Side-chain swaps in a nanobody against a glyoxalase-like protein

The target is a glyoxalase-like domain-containing protein from unclassified Chloroflexota.

Target sequence: MSLRVLEVVIDCADHGSVVEFWAAALGYERQEVNEQYVGLVPPQPATPGRPPILFQKVPEPKVVKNRVHLDLAGDVMADEVARLVGLGATVIAERSLGALTWTVMADPAGNEFCVSGG

Starting nanobody, numbered sequentially along the chain: QVQLQESGGGLVQPGGSLRLSCAASGRTTGVANMSWFRQAPGKEREFVAVAAVVIDKTFYADSVQGRFTVSRDDAKNTVYLQMNSLKPEDTAVYYCAIDLRLEDGSSTRYWGQGTQVTVSA

Structure prediction before any mutation:
């Protein structure tokens, strides 16, 4: 078995606010590829659990909830939620399973993702 | 379209208090966040506090945690920022912002014009 997750691909309408949001949210660096693709890469040195993200322009609009989303963890959930709102995210829901809680958020393009604490 | 009107700024001594208000008018369906930001001279605009409308919770920047409280009056479409124990480093233009979620799930952030808060002896 030799497959590994190389990167995450996010479809988008344009390479504007959604790319800027994720670059700032993750501390990733922008890489121009061409008209259709823009990449975000983690800063050096490489760290496990930080895959690159590729943004692919597509003509189709988002019409339903994403069936795949990022599940992010930070040291203090409330601090990361506050920071992400400052960058342009919206808060959608708070969920729990027993003592575990997480916040469901959307990026500026409406892609849902989750944030939990450490 | 949404128009935001801030009020309540002014000059105050260190340790004092102020209460900012921001009234939203126009199309206010779909409000997800009601936020406060600030910009000190020579600095980037920075996040201060948010009322997350959908979950009815508030979140704060570390620098204001425990001193500032954000609240809402839904009947008036107004967000407030109660600022206590003010310090000289809180001196800034304070901006109200709201995030509206569109039908496709994307969001647009609207800004007020700002109100000056000055904390000095």
């Amino acid at each position: 078995m030799s497959l590994r997750v190389l990167e995450v691909v996010i479809d988008c309408a344009d390479h504007g606010s959604v790319v800027e949001f994720w670059a700032a949210a993750l501390g990733y660096e922008r890489q121009e590829v061409n008209e259709q693709y823009v990449g975000l890469v983690p800063p050096q040195p490489a760290t496990p659990g930080r895959p690159p993200i590729l943004f692919q322009k597509v003509p189709e609009p988002k019409v339903v909830k994403n069936r795949v989303h990022l599940d992010l963890a930070g040291d203090v959930m409330a601090d990361e939620v506050a920071r992400l709102v400052g960058l342009g995210a919206t808060v959608i829901a708070e969920r729990s399973l027993g003592a575990l809680t997480w916040t469901v958020m959307a990026d500026p393009a409406g892609n849902e993702f989750c944030v939990s604490g450490g | 379209q949404v128009q935001l009107q801030e009020s309540g700024g002014g000059l105050v001594q260190p340790g004092g208090s102020l209460r900012l208000s921001c009234a939203a008018s126009g199309r206010t369906t779909g409000v997800a966040n009601m936020s406060w930001f600030r910009q000190a001279p020579g600095k980037e605009r920075e996040f201060v506090a948010v009322a997350a409308v959908v979950i009815d919770k508030t979140f704060y920047a570390d620098s204001v945690q425990g001193r500032f409280t954000v609240s809402r009056d839904d009947a008036k479409n107004t967000v407030y920022l109660q600022m206590n124990s003010l310090k000289p480093e809180d001196t800034a233009v304070y901006y109200c912002a709201i995030d509206l979620r569109l039908e496709d799930g994307s969001s647009t952030r609207y800004w007020g014009q700002g109100t000056q808060v000055t904390v000095s002896a």

All structures and outcomes here were computed, and none rests on a binding measurement.

With V54I/D99G/S107T, predicted binding weakened relative to the starting design. In the binder's CDR3, Gly99 gave up the packing that Asp99 had made on the target's strand residue Thr90, while Thr107 traded a backbone hydrogen bond with target Pro108 for a bond to the backbone of target Asp107. Ile54 in CDR2, like the valine before it, only grazed the target. The lost Thr90 contact was a plausible cause, though no swap was isolated.

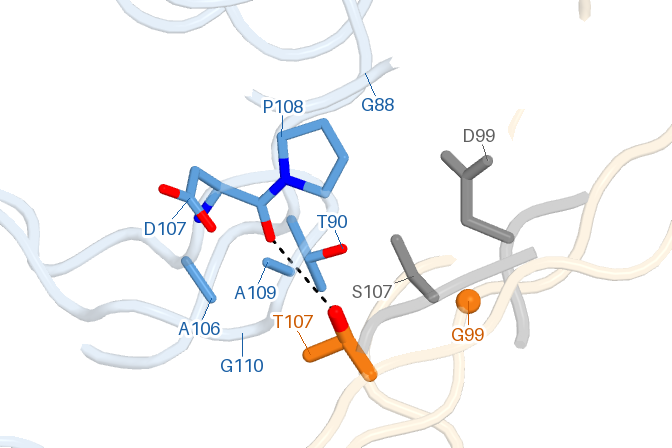
S107T and D99G near target Thr90, Asp107 and Pro108, with old side chains gray, new ones orange and target residues blue. Only one of the repeated predictions is pictured each time, with dashes for its possible hydrogen bonds; some don't hold up in repeat predictions, and the text doesn't count them.

The S35A/A52L/I55F variant was expected to bind far more weakly than the starting design, and no reliable complex emerged. In CDR2, Ala52 had rested on target Val91, and Ile55 on Val91 and Ala93, whereas Ser35 in CDR1 had only brushed target Val85. Enlarging both CDR2 side chains may have crowded the strand.

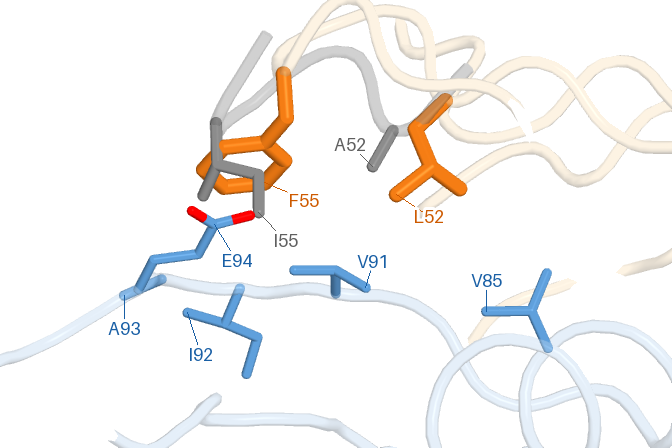
I55F and A52L beside the target's Val91, Ile92 and Ala93.

Bearing S35T/F59L/R101G, the binder was predicted to bind much less strongly and had no dependable pose. Phe59 in CDR2 had covered Ala78, Val81 and Ala82 on the target's helix, and Arg101 in CDR3 had lain on target Thr90 and Ile92. Shrinking both probably removed buried surface from separate patches, although the swap at the marginal position 35 could also have contributed.

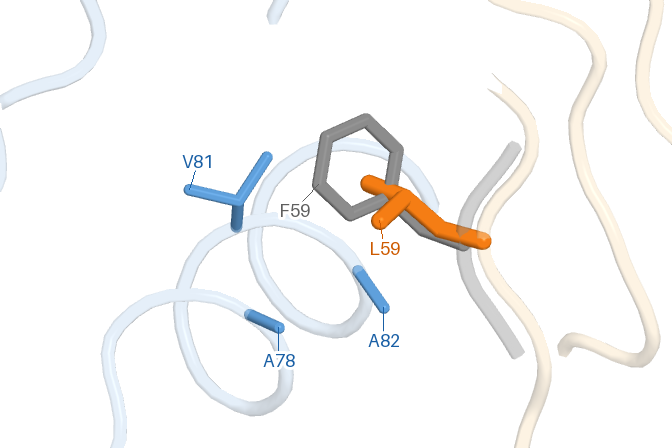
F59L beside the target's Ala78, Val81 and Ala82.

Carrying S107T alone, the binder improved in predicted binding, and this variant became the running best. The CDR3 threonine again bonded to the backbone of target Asp107 in place of Pro108. Binder Arg101 gained a salt bridge with target Glu112 and a hydrogen bond to the Gly110 backbone, and binder Asn33 gained packing on target Val91, while contacts from binder Ala32, Asn33 and Ser106 were lost. Threonine keeps serine's hydroxyl but adds a methyl branch, which may have settled the loop more favorably. The earlier setback therefore seemed to come from V54I, D99G or both.

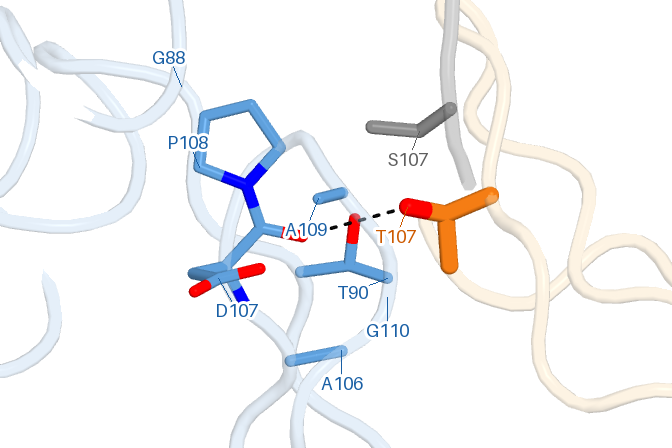
S107T among the target's Asp107, Pro108 and Gly110.

V50L/R101Q, when placed in the running best, shifted predicted binding sharply for the worse and left no trustworthy pose. Val50 in CDR2 had packed on the target's helix at Val85, where leucine may have been too long. Glutamine at binder position 101 removed a like-charge approach to target Lys62, but it also lacked the charge needed for the Glu112 salt bridge. Either swap could have been responsible.

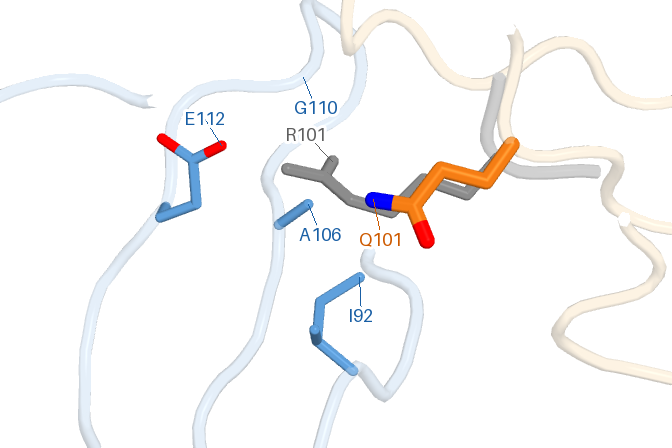
R101Q near the target's Ile92, Gly110 and Glu112.

With F59L/D99Q, modelled binding weakened greatly. Leu59 reached only Val81 on the target's helix, leaving the Ala78 and Ala82 contacts of the broader ring unmade. Gln99 kept the aspartate's hydrogen bond and packing with target Thr90 and added a bond to the Ala89 backbone. Binder Arg109, however, lost its own bond to that backbone and its packing on target Gly88, so the longer glutamine may simply have displaced a useful neighbor.

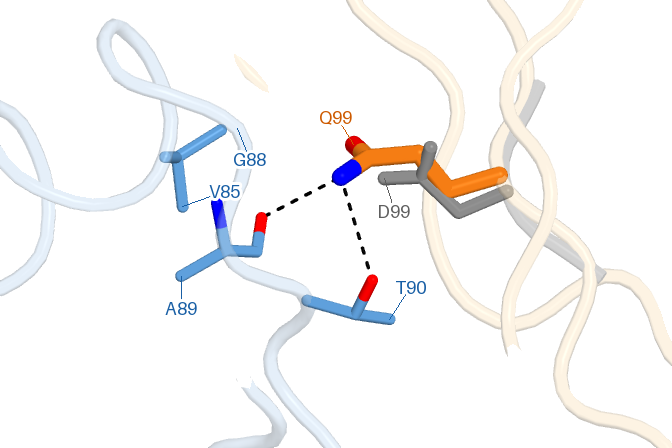
D99Q beside the target's Gly88, Ala89 and Thr90.

The A52D/K57R/T107Q variant was expected to bind far more weakly than the running best, and it could not be placed with confidence. Asp52 brought a charge to a position that had faced the nonpolar target Val91. Arg57 kept the charge of the CDR2 lysine that had paired with target Glu94, but changed its shape, and Gln107 replaced the short hydroxyl side chain beside target Asp107. Burying the aspartate looked costly, though its share was unknown.

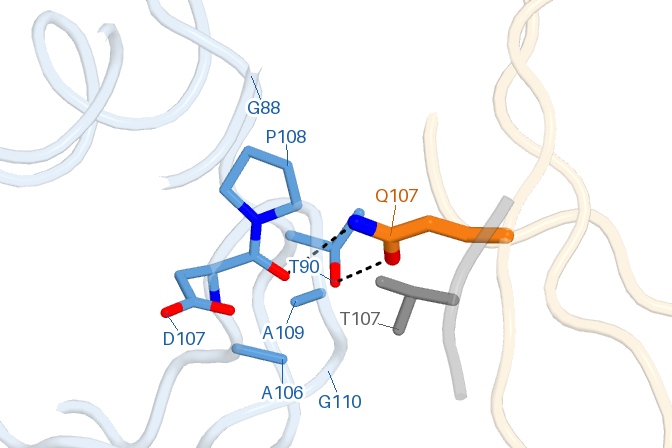
T107Q near the target's Asp107, Pro108 and Gly110.

Bearing D99G/G105W, the binder was predicted to bind much less strongly, with no credible complex. Glycine at position 99 had no side chain to bond with target Thr90. Gly105 in CDR3 had made only glancing contact with target Lys62 and Gly110, and a bulky tryptophan there may have clashed or reshaped the loop.

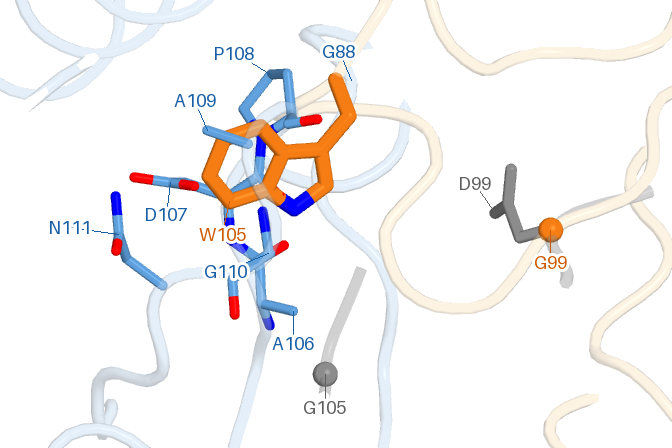
D99G and G105W, overlaid on the earlier design's pose, near target Asp107, Pro108 and Gly110.

Carrying V50G/D104V/G105V, the binder was severely impaired in predicted binding. CDR3 did gain contacts along a target loop: Val104 bonded through its backbone to Lys62 and packed on Val64 and Lys65, while Val105 took over the Val63 contact from Asp104. But Gly50 no longer touched target Val85, binder Phe59 lost target Ala78, and binder Thr107 lost its bond to target Asp107. The gains on the loop apparently could not make up for losses at the helix and elsewhere.

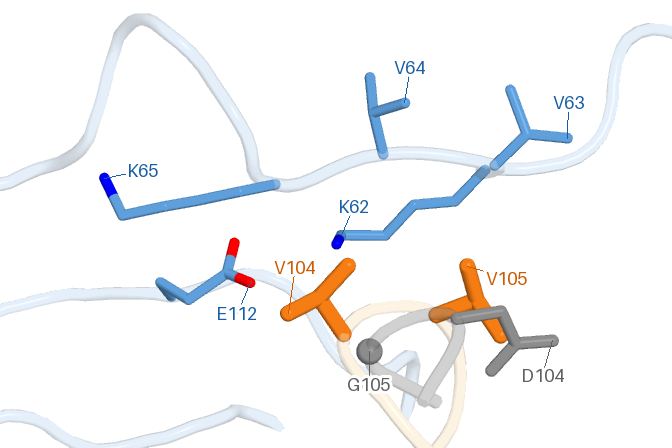
D104V and G105V beside target Lys62, Val63, Val64 and Lys65, with the old binder overlaid on the new pose.

A52P/G105K, when placed in the running best, shifted predicted binding favorably, and both swaps were carried forward. Pro52 kept the packing on target Val91 with a compact ring that may also have stiffened CDR2. Lys105 packed on target Val64 and Lys65, which the glycine had not reached, presumably using the hydrocarbon part of its side chain. Binder Val54 also settled on target Ile92, and binder Thr107 added a bond to the target's Pro108 backbone. The credit could not be divided between the swaps.

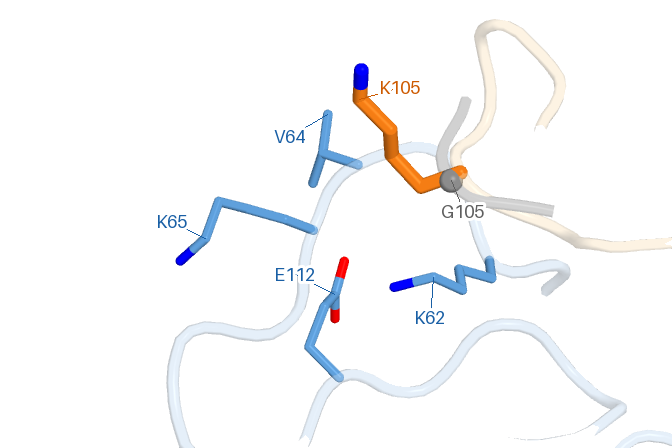
G105K beside the target's Lys62, Val64 and Lys65.

With D99N, predicted binding weakened drastically and no reliable pose remained. Asp99 had hydrogen-bonded to and packed on target Thr90. Asparagine is nearly the same size, so this lone swap suggested that the carboxylate itself mattered, perhaps as a hydrogen-bond acceptor or as a charge organizing the binder's nearby arginines. The target contacts alone did not explain so large a loss.

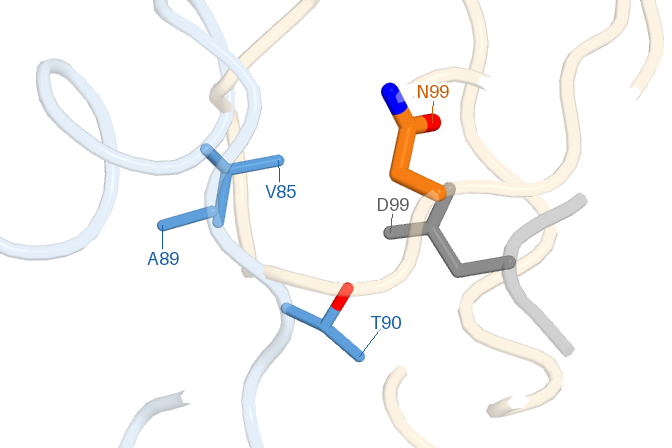
D99N, overlaid on the earlier design's pose, near target Val85, Ala89 and Thr90.

The D104S variant was expected to bind about as tightly as the running best and was not kept. Ser104 in CDR3 preserved the aspartate's packing on target Val63 and added a backbone-to-backbone hydrogen bond with Val64. The negative charge thus seemed dispensable here, and the extra bond brought no evident benefit.

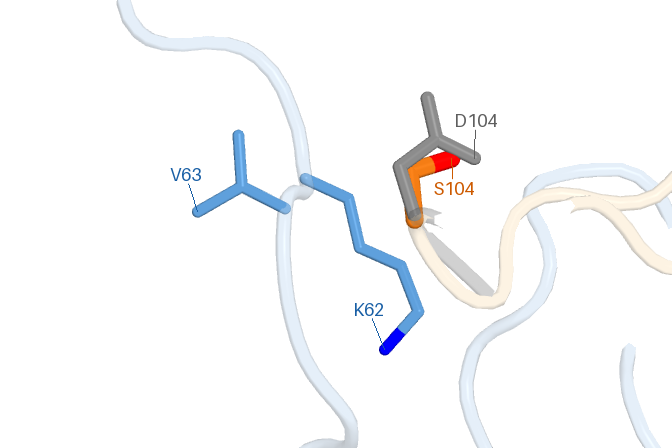
D104S beside the target's Lys62 and Val63.

Bearing T107S, the binder was predicted to bind much less strongly. Thr107 had bonded to the backbones of target Asp107 and Pro108 and packed on Gly110, whereas serine made only a backbone bond with Pro108. Across the interface, binder Asn33 slipped from target Val91 back to Ala89, and binder Ile55 lost target Glu94. Restoring serine thus brought back several of the starting contacts, supporting the idea that threonine's methyl group helped set the whole pose.

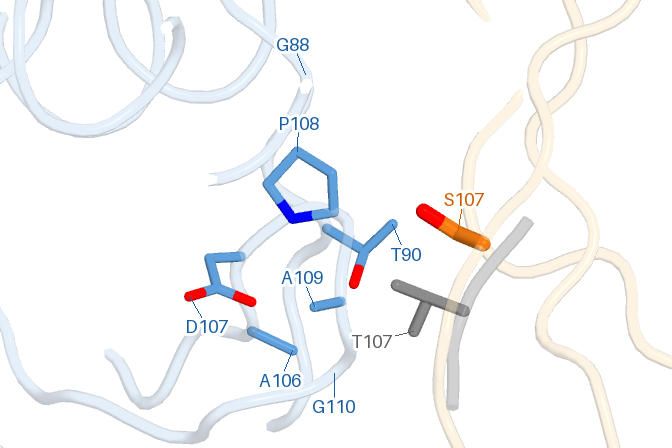
T107S among the target's Asp107, Pro108 and Gly110.

Carrying I55L, the binder was impaired in predicted binding. Leucine still met Ala93 and Glu94 on the target's strand but missed Val91. Nearby in CDR2, Val54, Lys57 and Phe59 lost packing on target Ile92, Glu94 and Ala82, respectively. Since the two side chains are equal in size, isoleucine's branch close to the backbone probably fitted this surface better.

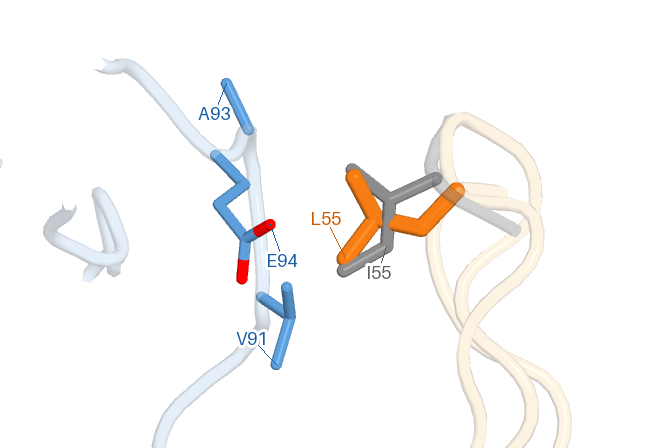
I55L beside the target's Val91, Ala93 and Glu94.

F59I/D99N/D104Q, when placed in the running best, shifted predicted binding far downward and yielded no dependable complex. The variant removed the binder's aromatic ring from the target's helix and lengthened the residue beside target Val63. It also included D99N, which had been enough alone to lose the pose, so it said little about the other swaps.

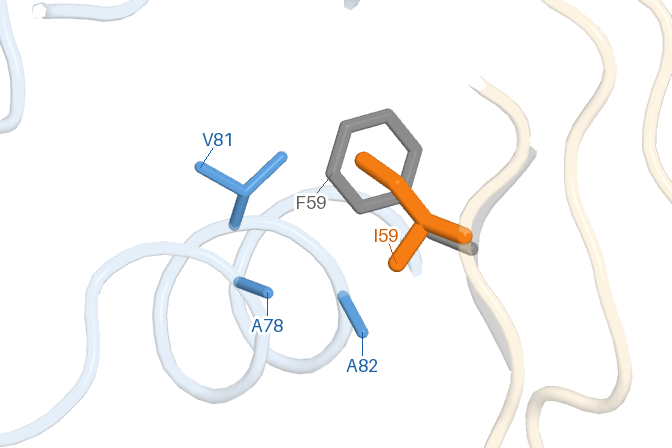
F59I beside the target's Ala78, Val81 and Ala82.

With A32M/M34R/V54N, predicted binding improved, and this variant became the running best. In CDR1, Met32 packed on target Thr90 and Ile92, where alanine had scarcely reached the strand. Asn54 exchanged valine's packing on Ile92 for a hydrogen bond to its backbone, a natural role for an amide beside a strand. Position 34 had no lasting target contact before or after. The new strand contacts may have outweighed the lost bonds from binder Arg101 and Thr107 to target Gly110 and Pro108, but no swap was tested alone.

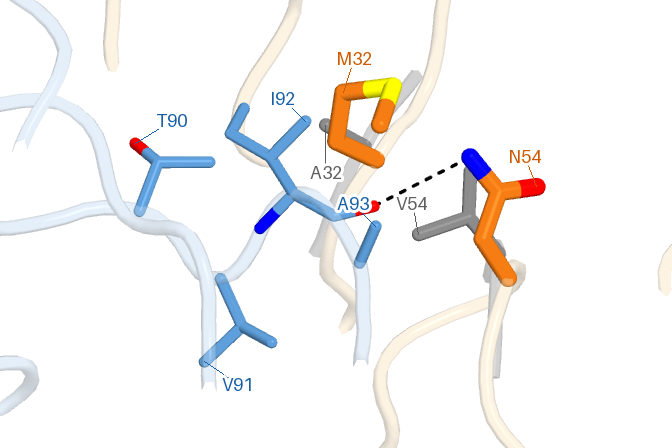
A32M and V54N along the target's Thr90, Val91, Ile92 and Ala93.

The F59D/D99G/R101H variant was expected to bind far more weakly than the running best, and its pose was unresolved. Asp59 put a charge where phenylalanine had covered the nonpolar target Ala78 and Val81, and Gly99 removed the side chain that bonded to target Thr90. His101, shorter than arginine and mostly neutral, was unlikely to keep the salt bridge with target Glu112. Any of these might have sufficed.

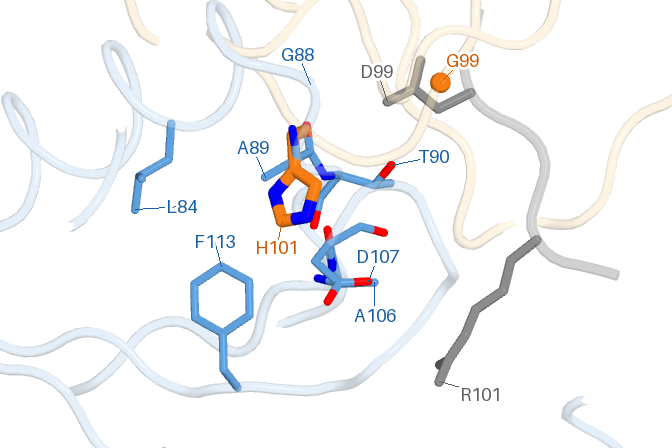
R101H and D99G, overlaid on the earlier design's pose, near target Ala89, Thr90 and Asp107.

Bearing D99H/D104L/R109K, the binder was predicted to bind much less strongly. His99 retained the bond and packing with target Thr90, and Leu104 traded target Val63 for a backbone bond to Lys62. Arg109 in CDR3 had bonded to the backbones of target Val85 and Ala89 and packed on Gly88, but lysine made no sustained contact. Binder Lys105 also left the target loop, and binder Thr107 lost target Asp107. Arginine's broad guanidinium group can bridge carbonyls at a helix end more readily than lysine's amine, which may explain part of the loss.

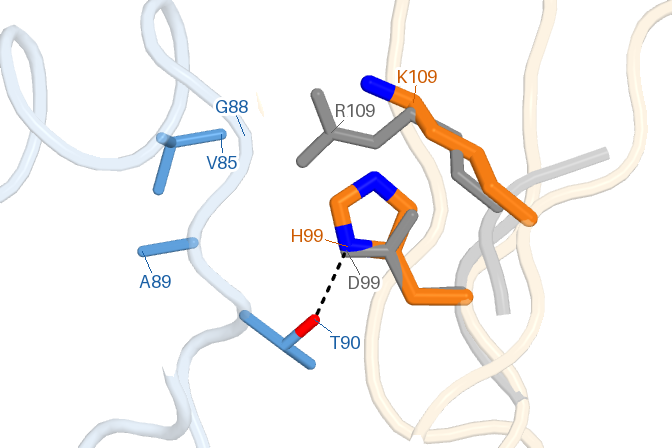
D99H and R109K near the target's Val85, Gly88, Ala89 and Thr90.

Carrying N33R, the binder was severely impaired in predicted binding and had no trustworthy pose. Asn33 in CDR1 had packed on target Thr90 and Val91 and hydrogen-bonded to the Val91 backbone. A long, charged arginine probably could not fit where the short amide had sat against the strand.

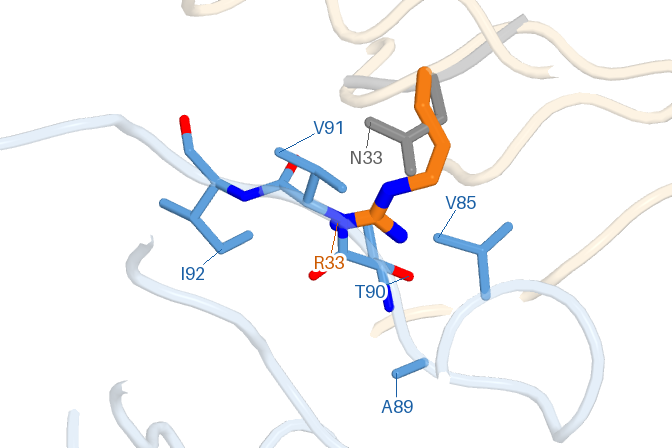
N33R, overlaid on the earlier design's pose, near target Thr90, Val91 and Ile92.

The best design overall carried A32M/M34R/A52P/V54N/G105K/S107T. It was predicted to bind far better than the starting nanobody, and its interface was modelled with confidence.

Final sequence: QVQLQESGGGLVQPGGSLRLSCAASGRTTGVMNRSWFRQAPGKEREFVAVAPVNIDKTFYADSVQGRFTVSRDDAKNTVYLQMNSLKPEDTAVYYCAIDLRLEDKSTTRYWGQGTQVTVSA

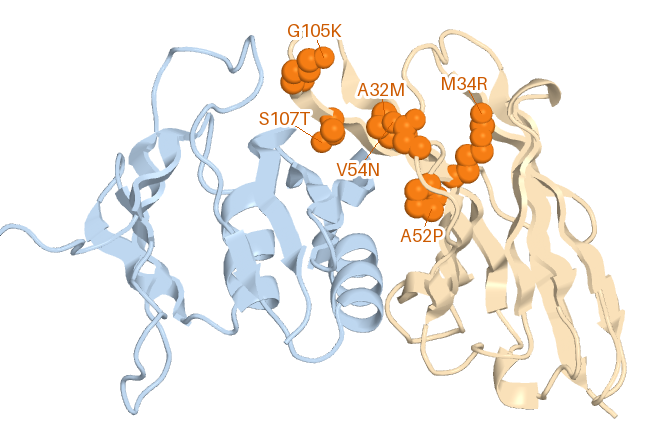
The whole final complex, with the target pale blue, the binder pale orange and side chains that differ from the start shown as orange spheres.

On the target's helix, from Ala78 to Gly86, the predictions favored nonpolar cover from binder Val50, Phe59 and the framework residues Phe37 and Phe47, with Arg109 bonding to backbone at the helix end. Every variant altering position 50, 59 or 109 lost heavily, though always alongside other swaps. The framework phenylalanines were never varied, nor was binder Asp62, which remained close to the like-charged target Asp79.

Along the target's strand, from Thr90 to Glu94, the predictions favored a close fit combined with hydrogen bonds. Lone swaps supported the binder's short amide at 33, isoleucine at 55 and aspartate at 99. Met32 for packing, a compact Pro52 and Asn54 for backbone bonding came from successful combinations. Binder Lys57 and Arg101 supplied positive partners for target Glu94 and Glu112.

Near target Asp107 and Gly110, the predictions favored threonine at binder position 107, the best-supported choice because it was tested alone in both directions. Beside the target's Lys62 to Lys65 loop, aspartate and serine served about equally at 104, and lysine was accommodated at 105. The changes to avoid, on this computed evidence, were enlarging residue 33, putting bulk or charge at 52, stripping cover from the helix, and assuming that look-alike swaps such as D99N, T107S or I55L would be harmless.